The target is a NUDIX domain-containing protein from Parvibaculaceae. Its binding site combines an aromatic surface, an exposed strand edge and a patch rich in glutamates.

Target sequence: MQDGGAADGPVPRRSARVILLDPAGRVLLLRFRLTRGGRPFEFWATPGGGVEPGEGDQDAALRELDEELGLAVPLTGPVHYFESTFEVDGRHWFGQDVFFSASCASDAPRFIGGTEPEERAALQEMRWWTVPALEKTADSVYPPDLARVVRRLTS

The starting design, a 70-residue minibinder, meets this site with two helices and a short strand.

Starting sequence: RDADLAFAMQQFFQLARELRREARARGLDVESPEVQARILEEAYSVFDAALAYLQKNGGRITFRGRDLLR

This is the structural model for those sequences.
């Protein structure tokens, strides 16, 4: 069972993301929905996305805030790094995410939905989440340790 | 239905962006339905592999986080 995306593949995939907080300490997440094989798959993720060739992490995070939320705010950080792998037949699939933090008024973000067709098609809503809601939710949230990171940032 | 699935879907979106960039660099019409379909099918292969892995192995993917707070 060989595929072209094995763990020893040519390039790790790097993203820059933003833990965006409002004055109440809520964090902004975007909800995605993808249907595959007739089954819906949904998750929430921090704003952000892939770092482009020649782009720095901070510039990527700023670009994604603009593209997804129409937002221009100063970033702090990086404040968190998350590395994710899954293993199929001894091969790793590998993603690297660097996180910045930022703050804005609760009504500052606008739901733009990114620039790529599949992203716009998948993107359903944005929502502010409290930390207790993140800890209780059965929904899939990325990064999976988000509640802990937000508690640390706001302690 | 957990963080593993969200990670797989994020890899799908990133791979789609990379493939579109490569197609554009080769001079392909990235707005054509044929090129779009090829890009998405390849990116979906990553998502499909993650789904098969989760079904086969009980939904385990390894995650490592590292705080960088200052």
């Amino acid at each position: 069972m060989q595929d072209g995306g094995a763990a020893d593949g040519p390039v790790p995939r790097r993203s820059a993301r933003v833990i965006l907080l409002d004055p109440a300490g809520r964090v902004l997440l975007l909800r995605f929905r993808l249907t595959r094989g007739g089954r819906p798959f949904e998750f929430w993720a921090t704003p952000g996305g892939g770092v482009e060739p020649g782009e720095g992490d901070q510039d990527a995070a700023l670009r994604e805030l603009d593209e997804e939320l129409g937002l221009a705010v100063p970033l702090t950080g990086p404040v968190h790094y998350f590395e994710s792998t899954f293993e199929v037949d001894g091969r790793h699939w590998f993603g690297q995410d660097v996180f910045f933090s930022a703050s804005c008024a609760s009504d500052a973000p606008r739901f733009i939905g990114g620039t790529e067709p599949e992203e716009r098609a998948a993107l359903q809503e944005m929502r502010w989440w409290t930390v207790p809601a993140l800890e209780k939710t059965a929904d899939s949230v990325y990064p999976p340790d988000l509640a802990r990171v937000v508690r640390r940032l706001t302690s | 239905r957990d963080a593993d699935l969200a990670f797989a879907m994020q890899q799908f979106f990133q791979l789609a962006r990379e493939l579109r960039r490569e197609a554009r660099a080769r001079g392909l019409d990235v707005e054509s339905p044929e090129v779009q379909a090829r890009i998405l099918e390849e990116a979906y292969s990553v998502f499909d592999a993650a789904l098969a892995y989760l079904q086969k192995n009980g939904g385990r993917i390894t995650f490592r986080g590292r705080d960088l707070l200052r």

All structures here are computed, and each change in binding is a prediction drawn from the modelled interface, not a measurement. Each mutant is built on the best design so far, called the working design, and takes its place only by improving on it. Target residues are labelled as such; all others are the binder's.

For the D67→N mutant, the predicted strength of binding persists. On the strand, D67 hydrogen-bonds to target H80 and forms salt bridges with target R148 and R152. Neutral asparagine keeps none of these, so they appear dispensable.

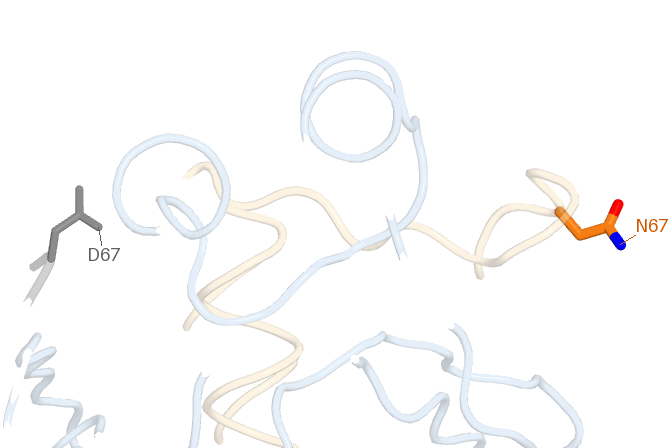
D67→N, with the old side chain gray and the new orange; target residues, blue in close-ups, are too distant to appear. Each close-up shows one of several predicted models, with close polar atoms joined by dashes; some don't hold up in repeat predictions, and the text doesn't count them.

Against the working design, the F7→L, L40→M, E41→Y mutant loses heavily on predicted affinity. F7 had rested against target S84, F86 and G95, and L40 against target E118, while E41 had no lasting partner. The mutant cannot be placed reliably; losing the aromatic ring at position 7 is one plausible cause.

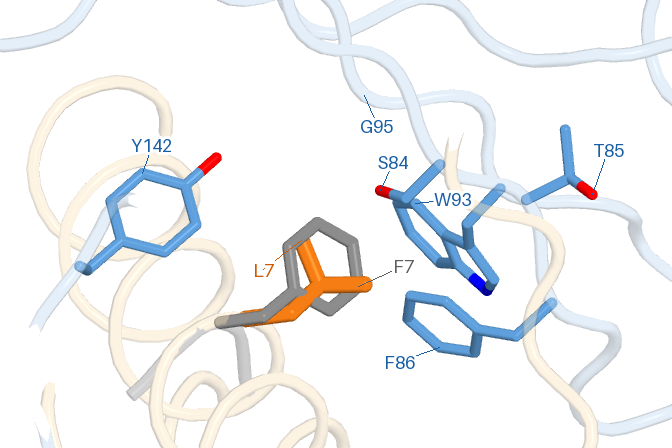
F7→L beside target S84, F86, W93 and G95.

The F13→A, T62→L, R66→W mutant's computed affinity decreases sharply, and its bound position becomes uncertain. T62 and R66 had paired with the target through backbone atoms, which other residues can also supply. F13, in the first helix, had lain against target F32, F43, E118, E119 and A122, a space that alanine probably cannot fill.

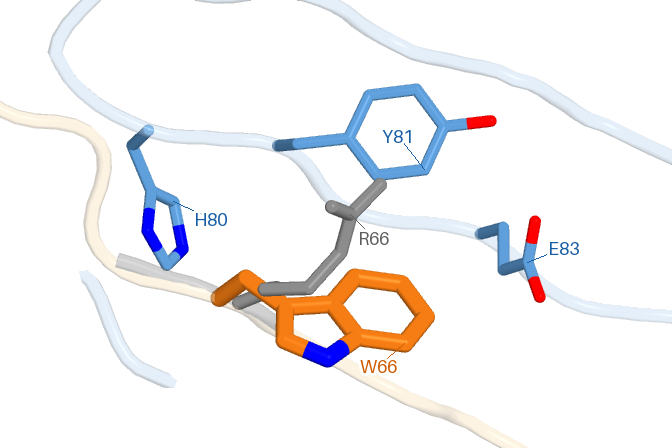
R66→W beside target H80, Y81 and E83.

The M9→P, R21→A, L69→Y mutant is predicted to be a weaker binder than the working design. M9 had touched target L34, F41 and F43, R21 target P53, and L69 target V79, R152 and L153. No dependable complex emerges, though proline, lacking a backbone hydrogen-bond donor, may disrupt the first helix.

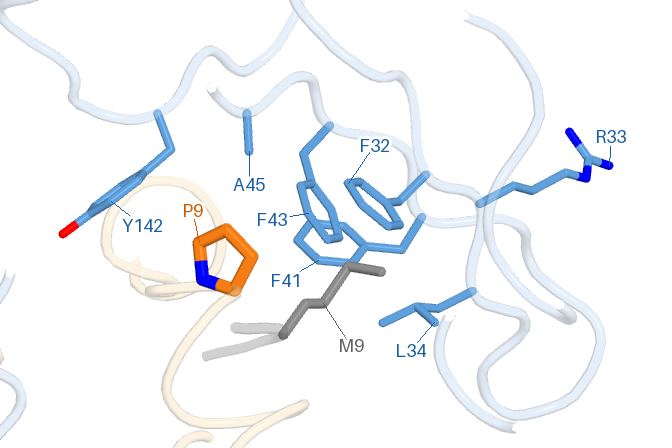
M9→P beside target L34, F41 and F43.

When Y53→A, T62→Q and D67→W enter the working design, modelled binding holds steady. Alanine gives up contact with target F86 and E87, while glutamine keeps the backbone bond to target T85. Tryptophan trades salt bridges for packing against target V149, R152 and L153. The effects may be small or may cancel.

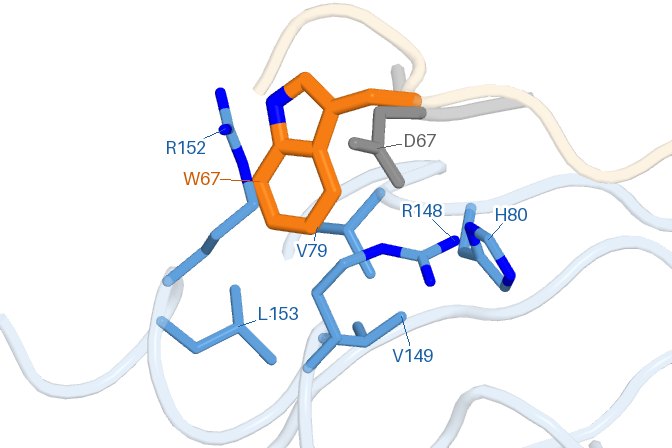
D67→W beside target V149, R152 and L153.

For the A3→P mutant, the expected strength of binding persists. Both residues sit against target P144, and proline is generally easier to accommodate at the start of a helix than within it.

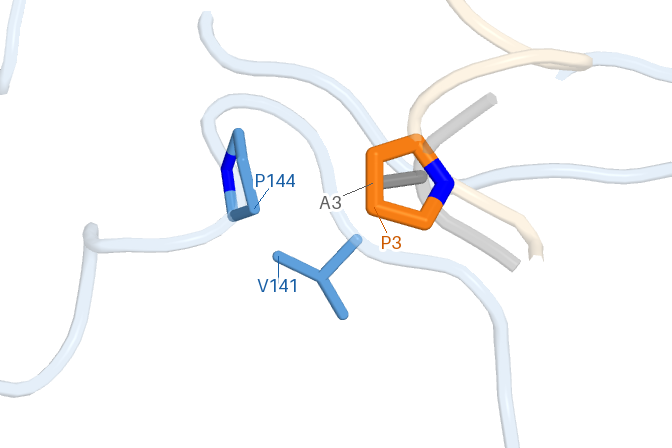
A3→P beside target V141 and P144.

Against the working design, the R1→K, Q10→L, V46→A mutant wins on predicted affinity, and all three replacements are kept. Position 10 exchanges a hydrogen bond to target R17 for packing against it, retains target F43 and adds target Y142. Position 1 remains free, and position 46 still touches target W93. Leucine's fit among aromatic rings is a likely explanation, though it is not tested alone.

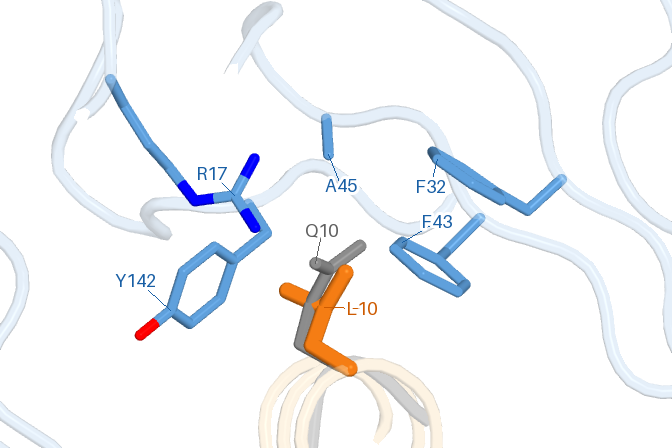
Q10→L beside target R17, F43 and Y142.

The L15→M mutant's computed affinity decreases. Leucine in the first helix leans on target R13, whereas the more flexible methionine only grazes it, and neighbouring Q14 loses contact with target G50. Branched leucine seems to support this spot better.

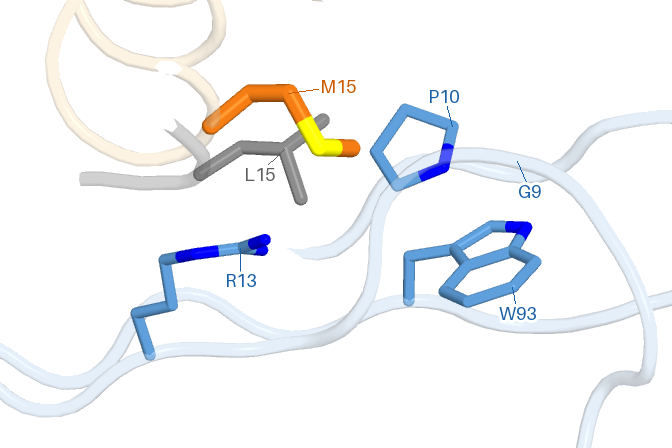
L15→M beside target R13 and W93.

The E18→G, Y53→T, R66→S mutant is modelled as a weaker binder than the working design. Glycine removes a salt bridge to target R13 and may loosen the first helix. Threonine keeps target V88 but no longer reaches target F86 or E87. Serine preserves the strand's backbone bonds without packing against target Y81. Any of these losses could contribute.

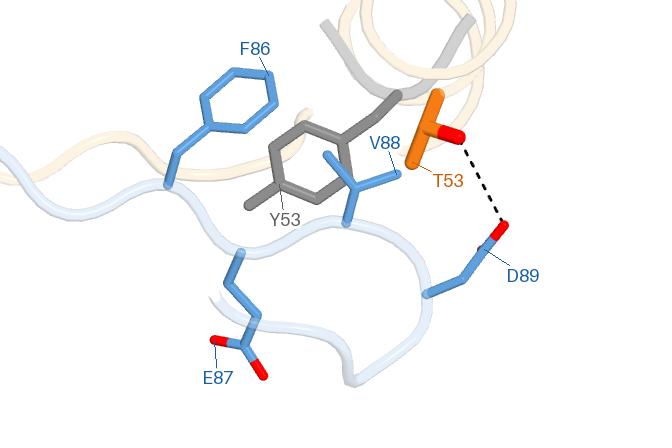
Y53→T beside target F86, E87 and V88.

When A3→T, R20→E and F47→Y are introduced, predicted binding declines steeply, leaving no trustworthy arrangement to inspect. A3 had touched target P144, and F47 target L34 and R36. R20 had formed salt bridges with target E116 and E118, so reversing its charge probably turns attraction into repulsion.

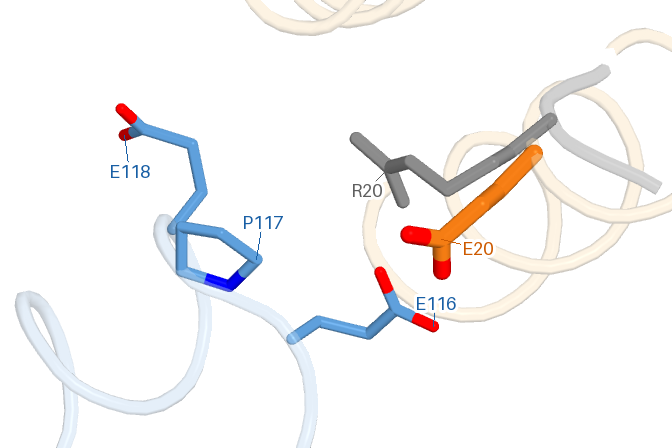
R20→E beside target E116, P117 and E118.

The R17→K, R20→Y, D67→A mutant's expected affinity decreases. Lysine loses the salt bridge to target E52, keeps target E64 and picks up target E67 and E119. Tyrosine offers packing and a hydrogen bond where R20 made salt bridges, and alanine sheds D67's contacts. Since those proved expendable earlier, suspicion falls on the lost arginines.

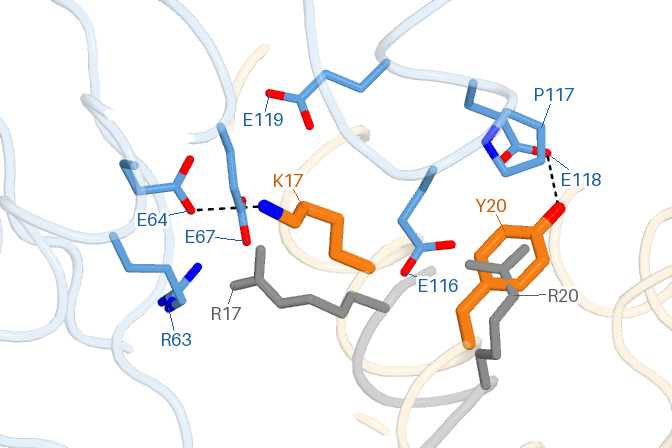
R17→K and R20→Y beside target E64, E67, E116, E118 and E119.

The A3→P, M9→V, Y53→A mutant is predicted to be a stronger binder and becomes the working design. Proline still meets target P144, and compact valine reaches target L34, F41 and F43 as methionine did. Alanine relinquishes target F86, E87 and V88, while K1 gains contact with target T137. These contacts do not clearly explain the gain.

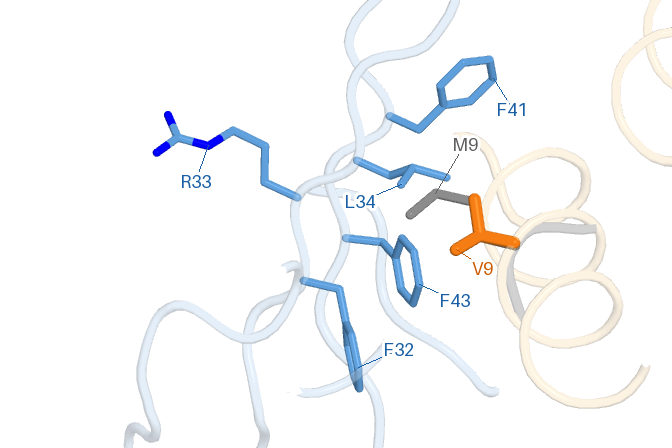
M9→V beside target L34, F41 and F43.

With K1→R, I61→P and D67→S, computed affinity is maintained. Position 1 swaps packing against target T137 and S140 for a backbone hydrogen bond to the latter. Proline, just before the strand, only brushes target F86, where isoleucine sat more closely. Once again, the salt bridges at position 67 vanish without evident cost.

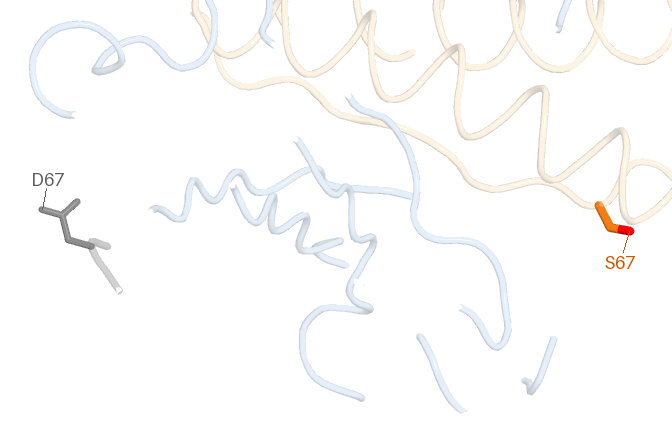
D67→S, with no target residue near enough to show.

The L10→H, R17→Q, I61→L mutant is modelled as a far weaker binder, with no convincing placement. Histidine brings polarity where L10 met target F43 and Y142, and glutamine cannot reproduce R17's salt bridges to target E52 and E119. Both seem likelier causes than the conservative replacement beside target F86.

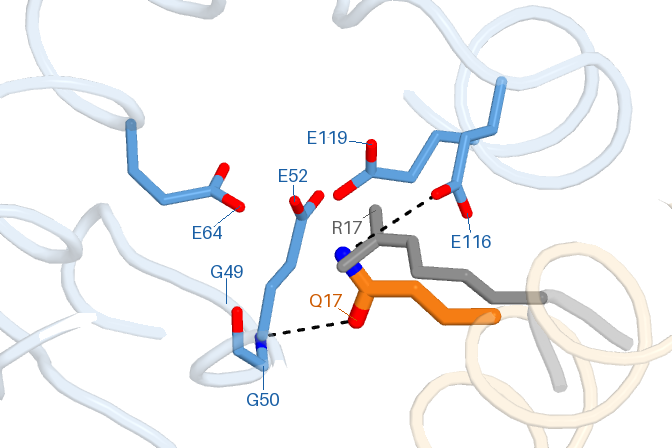
R17→Q beside target E52, E64, E116 and E119.

When R66→E is introduced, predicted binding improves, and the replacement is carried forward. Backbone bonds to target H80 and Y81 survive, although packing against the latter goes. Nearby R64 gains a salt bridge to target E83, so the benefit may be indirect.

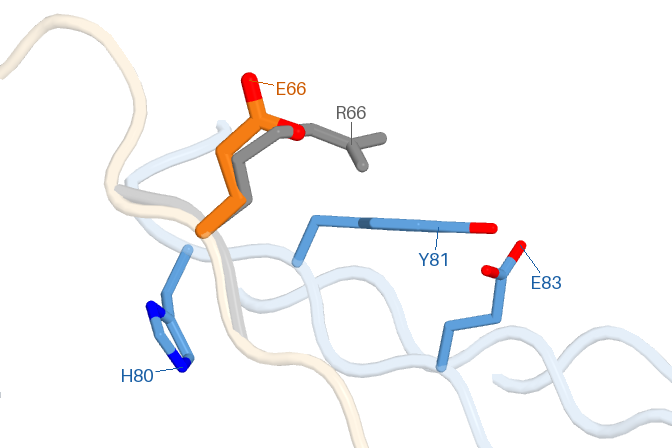
R66→E beside target H80, Y81 and E83.

For the G59→Q, I61→P, E66→R mutant, the computed strength of binding grows, making it the working design even though it undoes the previous replacement. In the loop, glutamine lightly touches target F86 and E87, and proline takes over isoleucine's contact with target F86. Position 66 keeps its backbone bonds, while distant K1 gains hydrogen bonds to the backbone of target L134 and A138. A stiffer loop might help, but no replacement can be credited alone.

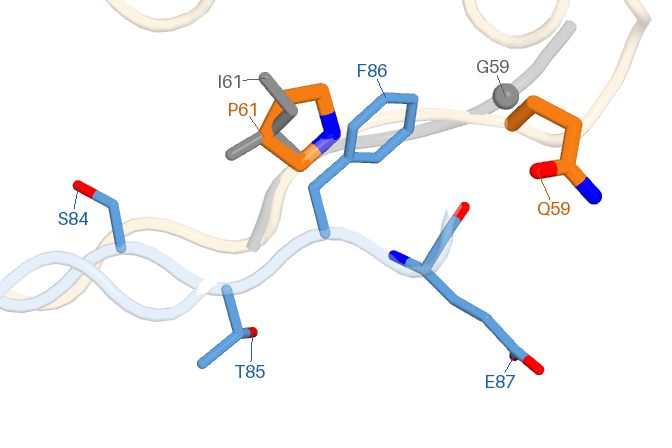
I61→P and G59→Q beside target T85, F86 and E87.

Against the working design, the A16→I, G65→N, R66→E mutant loses on predicted affinity. Isoleucine touches target E118 as alanine did. Asparagine packs against target H80 and hydrogen-bonds to target D145, but position 66 loses its backbone bonds. Glutamate kept those bonds earlier, which suggests that replacing the adjacent glycine may disturb strand pairing.

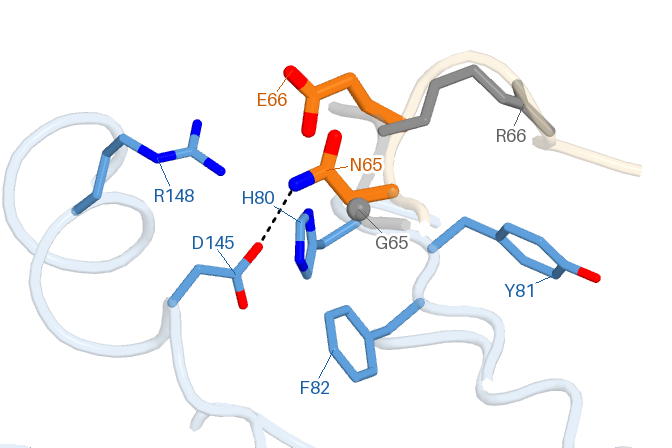
G65→N and R66→E beside target H80, Y81 and D145.

The best design overall carries R1→K, A3→P, M9→V, Q10→L, V46→A, Y53→A, G59→Q and I61→P, and is predicted to bind far better than the start.

Final sequence: KDPDLAFAVLQFFQLARELRREARARGLDVESPEVQARILEEAYSAFDAALAALQKNGQRPTFRGRDLLR

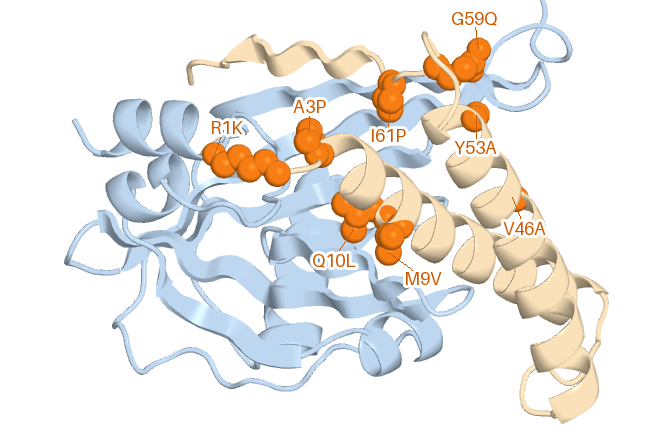
The final complex, with the target pale blue, the binder pale orange and side chains that differ from the start as orange spheres.

For this target, the predictions favor a first helix with two kinds of chemistry. Its early turns are hydrophobic, with aromatic F7 and F13 and aliphatic V9 and L10 covering target F32, L34, F43, F86 and Y142. Its later turns are charged, with R17 and R20 facing the target's glutamates and E18 facing target R13. Leucine is preferred to methionine at position 15.

They also favor backbone pairing from positions 62, 64, 66 and 68 along the target's strand edge, probably helped by glycine at 65. Side chains at positions 53 and 67 have more freedom, and the preferred charge at 66 may depend on its surroundings. Judging from combined replacements, the changes to avoid are smaller side chains at 7 and 13, proline deep in the first helix, a polar residue at 10, and loss of the arginines at 17 and 20.